# Mutating a minibinder against a Chitinophaga DUF4440 protein

The target is a DUF4440 domain-containing protein from Chitinophaga.

Target sequence: MKKCLLVIGFCLFVMNSFSQSAPDTDTKDFEQFWSKWQTAIVKKDFNTVSQYIDFPLVVKKGEGTNSVMTVARKDFTIFFKQFLDQPAPGTPGENRFATLKGKKLLDEEDRMWIEKELATVGDFEFQKVDGKWKLIYIYDIPTETFAGK

Starting binder sequence: MPEHIKAAQEIKEEAKAKGLSEEELFNKLVEAFNYFKGRINEHELKRFIFMAAKAMEANGYPNELLVEKLKAQL

Predicted complex (target, then binder):
């Protein structure tokens, strides 16, 4: 009986401490943006998607390369359609569009990388620019897709 | 399974099987991170940091100091 009371008290204390350790407001702010971002992509509303981009968009090529390229606003829709058609990393048989369509909600891993003004989800990196979430980087693009330009 | 994800899972399981102390587990995860840094890209390193945090939790240890240390080294 006495040990059970101590265990209950400990569990309540741990729960209270855990709930105080993260800035839930910053996470919810980005999650609201992610919902808009993901919805626009699923609808293939590339005009709306482009409004969420900090142009020129920086594309960091795959592991082991120091090469980057930039994507201007005029080229974005063609680029992003090609990006969405690529095979999804770590998910055999799916393209990137299919993976994003299934990612309406962010998971615990994604939330670890959400900060007040910077967030990383998969190959996307977002930053607040003038108080608005914008995509600033895409990672892990196969070099052969965007060779030399 | 990617090599860095497999390594994190193996370290988690080893810690449980051998009853590694918090310091021993922490040091093994830091050593593995240092091995993969420079061999895999930043977003895969972020995946490793998450797996390392889960390895600490699975063994009943807090992960905040480990996560802070590894984030600072990205």
């Amino acid at each position: 009986m006495k040990k059970c009371l101590l265990v209950i008290g400990f569990c309540l204390f741990v729960m209270n401490s855990f709930s105080q350790s993260a800035p839930d407001t910053d996470t919810k702010d980005f999650e609201q943006f992610w919902s808009k971002w993901q919805t626009a992509i699923v609808k293939k509303d590339f005009n709306t998607v482009s409004q969420y981009i900090d142009f020129p968009l920086v594309v960091k090529k795959g592991e082991g390369t120091n090469s980057v390229m930039t994507v201007a606003r005029k080229d974005f829709t063609i680029f992003f359609k090609q990006f969405l058609d690529q095979p999804a990393p770590g998910t055999p048989g799916e393209n990137r569009f299919a993976t994003l369509k299934g990612k309406k909600l962010l998971d615990e891993e994604d939330r670890m990388w959400i900060e007040k003004e910077l967030a990383t989800v998969g190959d996307f990196e977002f930053q607040k620019v003038d108080g608005k979430w914008k995509l600033i980087y895409i990672y892990d693009i196969p070099t052969e897709t965007f060779a030399g330009k | 399974m990617p090599e860095h994800i497999k390594a994190a899972q193996e370290i988690k399981e080893e810690a449980k099987a051998k009853g590694l102390s918090e310091e021993e587990l922490f040091n093994k995860l830091v050593e593995a991170f240092n091995y993969f840094k420079g061999r895999i890209n930043e977003h895969e390193l972020k995946r490793f940091i998450f797996m390392a945090a889960k390895a600490m939790e699975a063994n009943g240890y807090p992960n905040e100091l480990l996560v802070e240390k590894l984030k600072a080294q990205l």

Every structure and binding outcome here is a computer prediction, not a measurement.

## I40T/E42P/L74K

Binder loop residue I40 grazes target E63, E42 in helix 3 grazes target Y139, and terminal L74 rests on target W113. What do threonine, proline and lysine do in their places?

Computed binding goes up, and this becomes the working design. In a shifted pose, binder N41 and P42 lie against target Y139 and F146, T40 brushes target F146, and R39 reaches target K149. K74 keeps the tryptophan contact. Proline may suit both the helix start and the aromatic surface, though no mutation is tested alone.

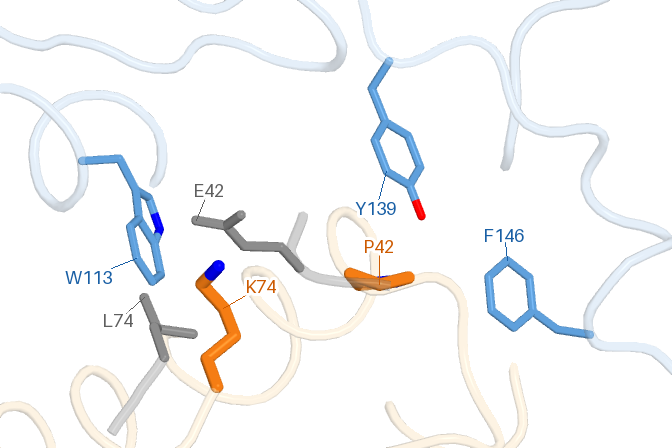
E42P and L74K with target W113, Y139 and F146; old side chains are gray, new ones orange and target residues blue. Each close-up shows one of several predicted models, with close polar atoms joined by dashes; only those that persist from model to model count as bonds in the text.

## K46V/R47G/F50L

In binder helix 3, K46 lies on target W113 and hydrogen-bonds to target T120, R47 meets target E109, and F50 covers target E108, E109 and M112. How do smaller residues fare?

The predicted loss is large, and the binder has no reliable placement. Removing two positive charges and a ring probably leaves this acidic, partly nonpolar surface poorly matched.

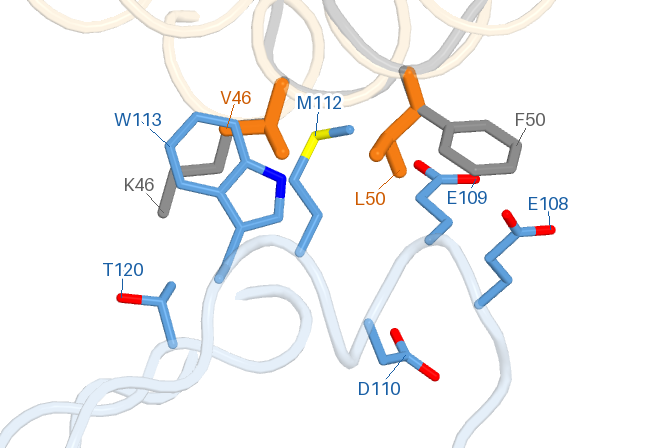
F50L and K46V on the earlier pose, near target E108, E109, M112, W113 and T120.

## R39Y/T40I/K74R

In the binder's loops, R39 contacts target K149, T40 brushes target F146, and K74 leans on target W113. Which way do these mutations move the prediction?

The design ranks worse. Y39 meets target F146 and forms a backbone hydrogen bond to target T145, I40 meets target E144, and R74 stays on the tryptophan. The pose shifts, taking binder N41 off target Y139 and F146, and P42 off the latter, which may outweigh the additions.

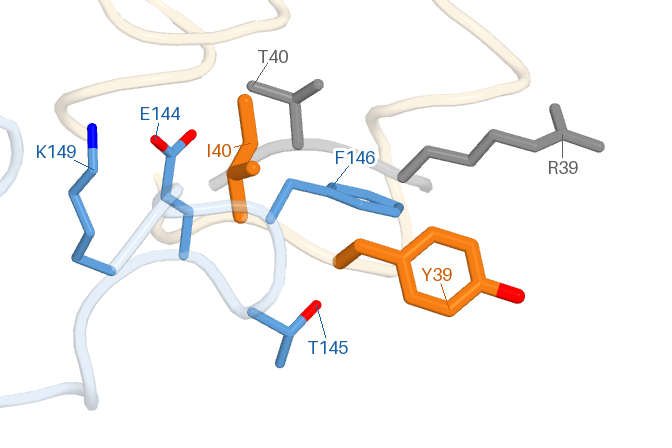
R39Y and T40I beside target E144, T145, F146 and K149.

## P42K/F50K/A53G

Along binder helix 3, P42 sits against target Y139 and F146, F50 covers target E108, E109 and M112, and A53 just reaches that methionine. What follows from two lysines and a glycine?

Computed binding falls sharply, leaving no dependable pose. Lost packing is a likely cause, and glycine may also loosen the helix.

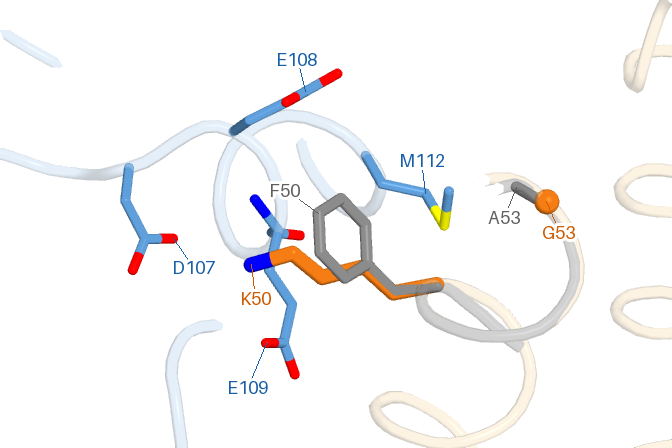
F50K and A53G on the earlier pose, with target D107, E108, E109 and M112.

## K46M/F50K/K54H

Binder K46 contacts target W113 and T120, F50 covers the patch around target M112, and K54 forms a salt bridge with target E108. What happens when helix 3's charges are rearranged?

The design is far inferior by the score, its placement uncertain. The new lysine apparently cannot compensate for giving up a ring, a hydrogen bond and a salt bridge.

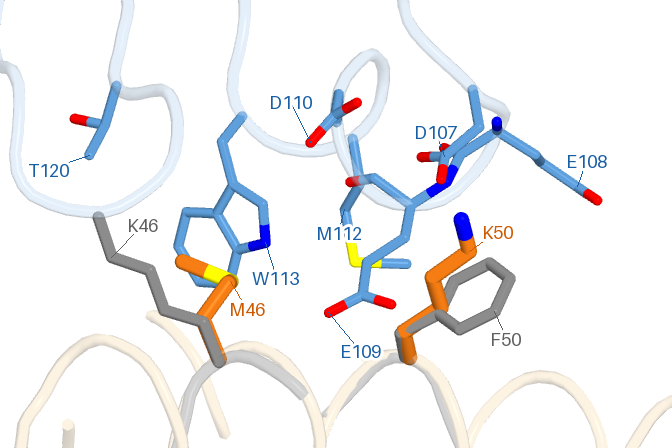
F50K and K46M on the earlier pose, near target E108, E109, M112, W113 and T120.

## E44R/I49L/F50H

In the same binder helix, E44 grazes target P89, I49 rests on target W113, and F50 lies over target M112. How do arginine, leucine and histidine compare?

They are predicted to weaken binding greatly, and no trustworthy pose emerges. Altered packing may be responsible, but the three effects cannot be separated.

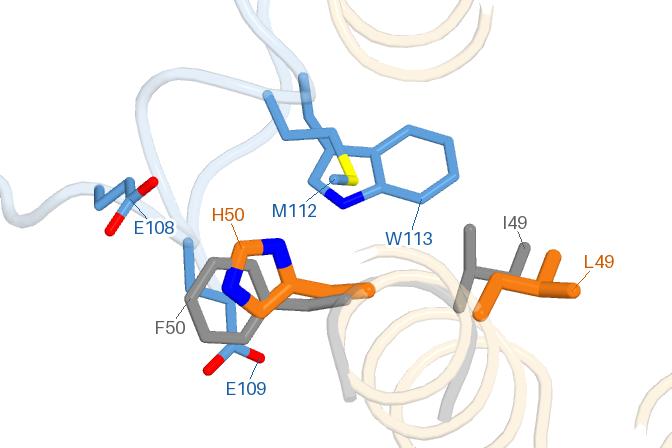
F50H and I49L on the earlier pose, with target E108, E109, M112 and W113.

## F50H

Binder F50 spreads its ring over target E108, E109 and M112. What does histidine alone do?

It brings a large predicted loss, with no settled pose, so this mutation could suffice to explain the previous design. The methionine and the glutamates' carbon stems probably favor a nonpolar ring over a smaller, polar one.

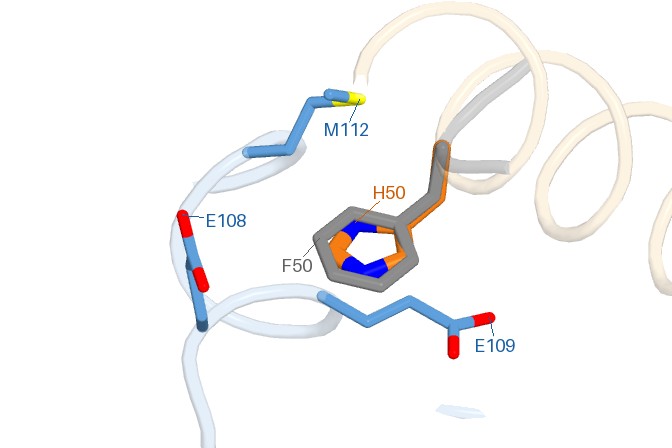
F50H on the earlier pose, facing target E108, E109 and M112.

## H43F

Binder H43, early in helix 3, hydrogen-bonds to the backbone of target G122 and touches target Y139. How does phenylalanine fare here?

Computed binding goes down. F43 meets target G122 and I141, but binder R39, N41 and P42 lose target K149, Y139 and F146, respectively. The larger ring may push its neighbors away.

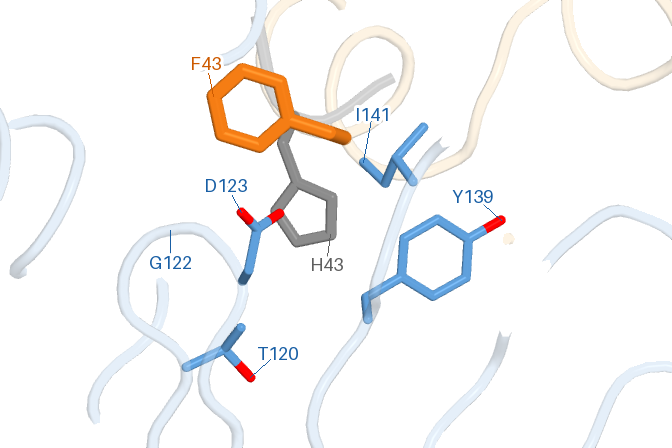
H43F among target T120, G122, D123, Y139 and I141.

## H43V

What if binder H43, with its hydrogen bond to target G122 and its contact with target Y139, becomes valine?

The predicted gain is large, and H43V joins the working design. V43 nestles against both residues. Binder N41 trades target Y139 for P89, which binder E44 now also presses against, and P42 adds target I141. Given the phenylalanine result, a compact nonpolar fit seems to matter more than the hydrogen bond.

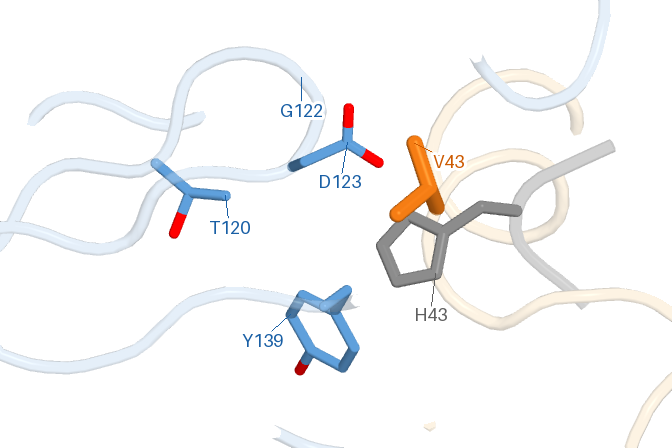
H43V among target T120, G122, D123 and Y139.

## R39K/R47T/F50K

Binder R39 touches target K149, R47 touches target E109, and F50 covers the patch around target M112. Where do these replacements lead?

The design ranks far worse and docks differently. K39 grazes target G64, T47 meets target L118 and hydrogen-bonds to target E125, and K50 hydrogen-bonds to target Q127. These contacts seem a poor substitute for the original packing.

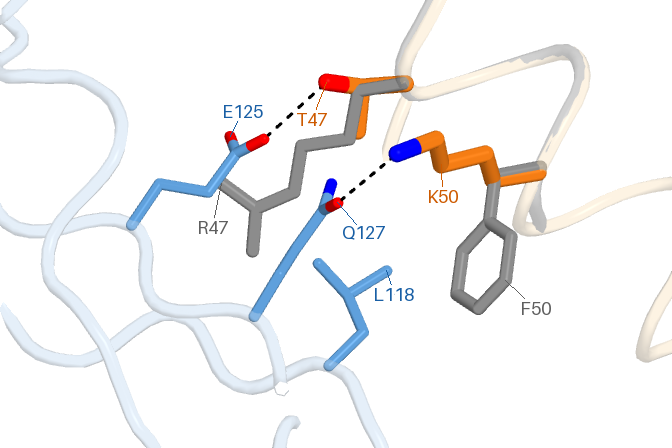
F50K and R47T with target L118, E125 and Q127, the old binder overlaid on the new pose.

## N41D/R47K/I49T

Binder loop residue N41 lies against target P89 and F146, while R47 meets target E109 and I49 meets target W113. What do roughly similar-sized residues change?

Computed binding drops steeply. K47 and T49 keep their partners, but D41, still on target F146, sits near the negative target D123. Binder P42 loses target I141, and E44 loses target P89. Charge repulsion and a more polar contact with the tryptophan may both contribute.

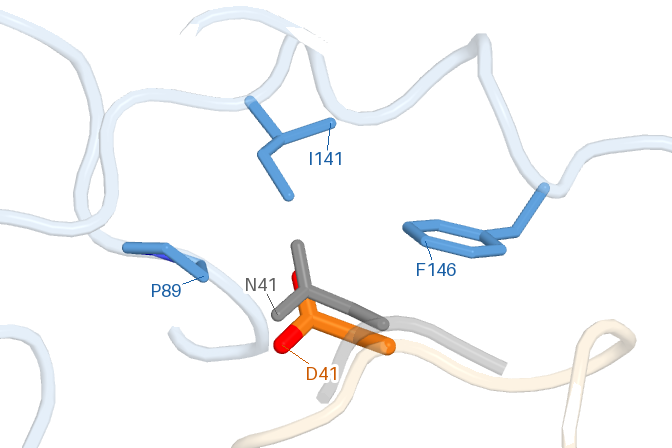
N41D with target P89, I141 and F146.

## N41D/F50Y/K71F

Binder N41 contacts target P89 and F146, and F50 covers target M112. K71, in helix 4, hydrogen-bonds to that methionine's backbone and lies on target W113. How does this combination rank?

It ranks far worse, without a reliable pose. Phenylalanine cannot make lysine's hydrogen bond, and the added charge and hydroxyl may fit poorly.

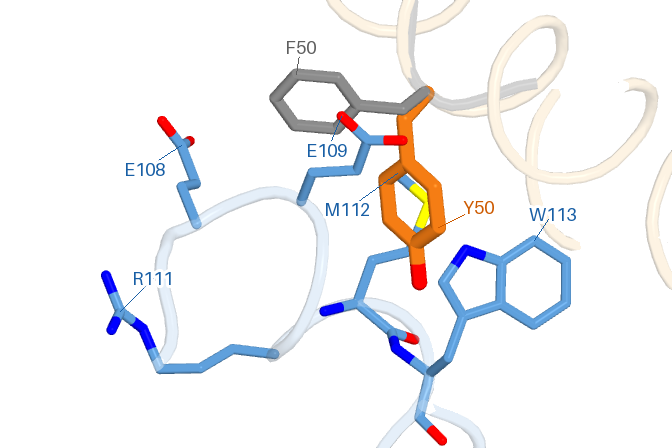
F50Y on the earlier pose, near target E108, E109, R111, M112 and W113.

## R39K/N41D/L65P

Binder R39 meets target K149 and N41 meets target P89 and F146, while L65 in helix 4 has no lasting target contact. What comes of mutating all three?

The result is a large predicted loss and an unresolved pose. Proline within a helix may disturb the fold, and D41 may again be repelled.

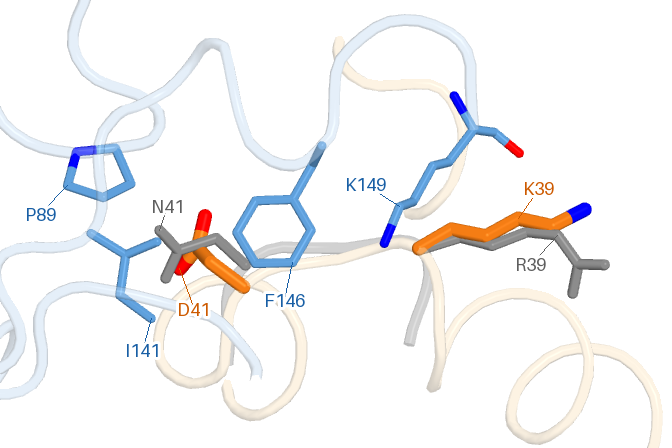
N41D and R39K on the earlier pose, with target P89, I141, F146 and K149.

## E22R/I49T/K74Y

Binder I49 and K74 both rest on target W113, whereas E22 in helix 2 makes no consistent target contact. What is the effect of these mutations?

They are predicted to weaken binding severely, and the placement becomes uncertain. Disturbed packing around the tryptophan is plausible, but no contacts confirm it.

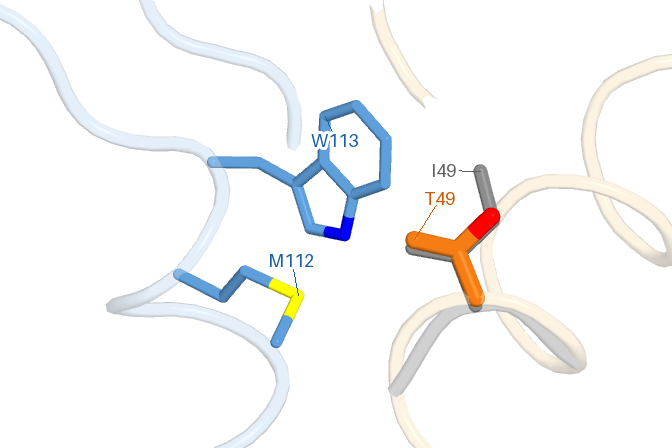
I49T on the earlier pose, beside target M112 and W113.

## R47Q/F50L/K71R

Binder R47 and F50 share target E109, while F50 and K71 share target M112. How do glutamine, leucine and arginine serve?

The design is far inferior by the score and finds no clear pose. Leucine may lack the ring's broad face, although both designs containing F50L carry other mutations.

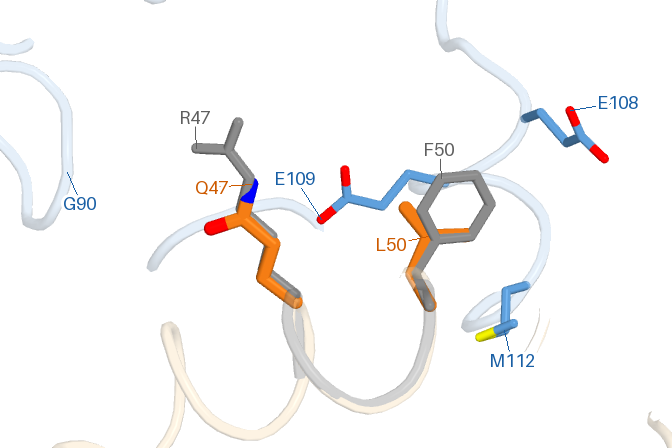
F50L and R47Q on the earlier pose, with target G90, E108, E109 and M112.

## N41L/K46W/F50G

Binder N41 touches target P89 and F146, K46 touches target W113 and T120, and F50 covers target M112. What happens when their bulk is redistributed?

Computed binding plunges, with no dependable placement. Glycine probably leaves a gap, while tryptophan may crowd the site that lysine occupied.

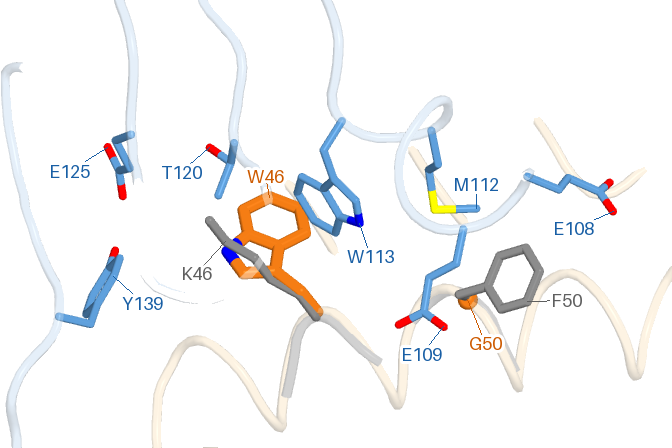
K46W and F50G on the earlier pose, near target E108, E109, M112, W113 and T120.

## E44R

Binder E44, in helix 3, rests against target P89. What does reversing its charge do?

The design ranks worse. R44 forms a salt bridge with target E63, but in a different pose, suggesting that the new pair comes at the expense of the overall fit.

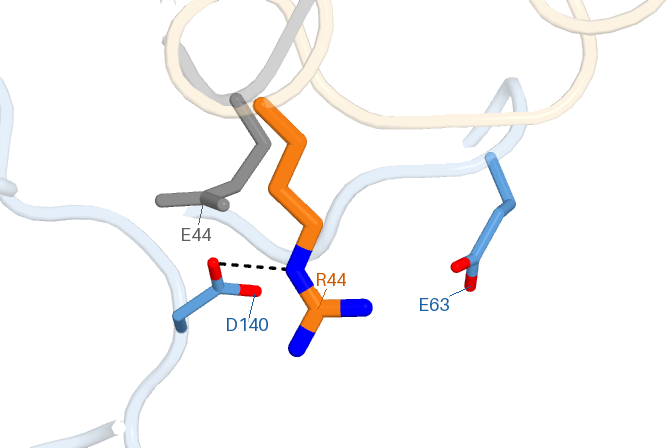
E44R with target E63 and D140, the old binder overlaid on the new pose.

## E44M

What if binder E44, against target P89, becomes an uncharged methionine?

The predicted loss is large. M44 settles on target F146 as the pose shifts, and binder N41 and P42 lose target P89 and I141, respectively. Glutamate may help keep this region aligned, since both single replacements move the binder.

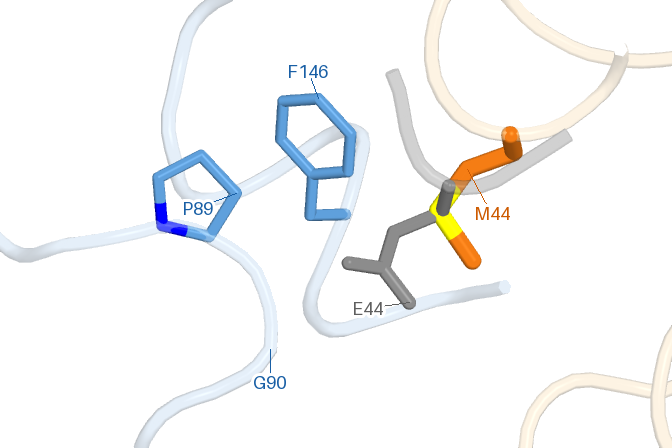
E44M with target P89, G90 and F146.

## T40M/E44F/F50H

Binder T40 brushes target F146, E44 meets target P89, and F50 covers target E108, E109 and M112. How do methionine, phenylalanine and histidine fare together?

The design ranks far worse and lacks a reliable pose. F50H, damaging alone, could account for this, so the other mutations are hard to judge.

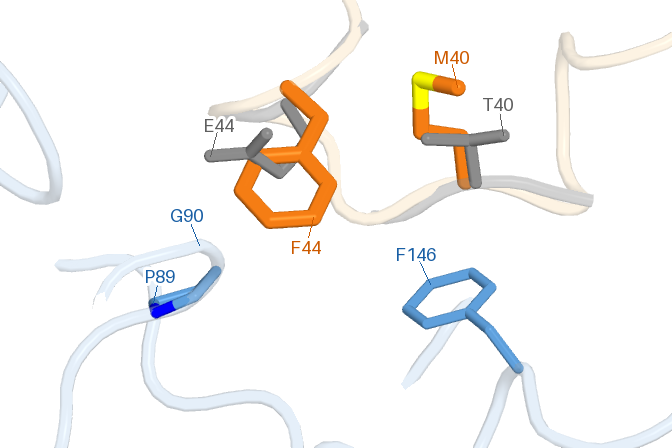
E44F and T40M on the earlier pose, with target P89, G90 and F146.

## What the target wants from a binder

The best design carries I40T/E42P/H43V/L74K and ranks far better than the start, with a confidently predicted interface.

Final sequence: MPEHIKAAQEIKEEAKAKGLSEEELFNKLVEAFNYFKGRTNPVELKRFIFMAAKAMEANGYPNELLVEKLKAQK

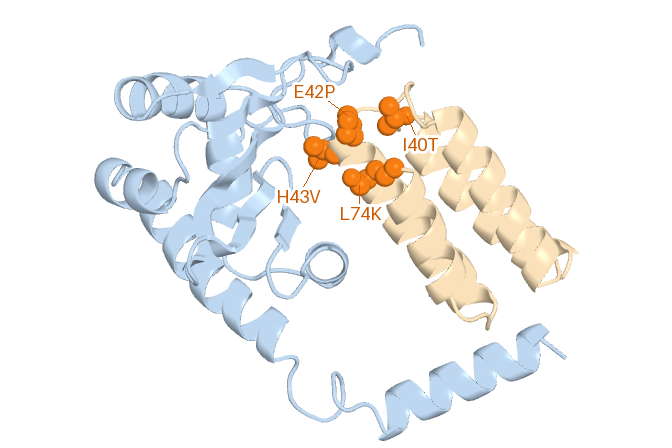
The final complex, with the target pale blue, the binder pale orange and side chains that differ from the start as orange spheres.

The predictions favor phenylalanine at binder position 50, over target E108, E109 and M112. Every design replacing it ranks far worse, though only histidine is tested alone. Around target W113, they favor keeping nonpolar I49 and the long side chains of K46, K71 and K74, with hydrogen bonds to target T120 and the M112 backbone. Positive binder R47 and K54 complement the target's glutamates, although neither is mutated alone.

Near target G122, Y139, I141 and F146, the predictions favor compact nonpolar residues, binder P42 and V43, with valine the best-supported gain. Beside them, binder N41 and E44 hold target P89.

The predictions discourage a bulky ring at binder position 43 and arginine or methionine at 44. Less certainly, they discourage aspartate at 41, threonine at 49 and proline inside helix 4. A new hydrogen bond or salt bridge appears to be worth little when it displaces existing packing.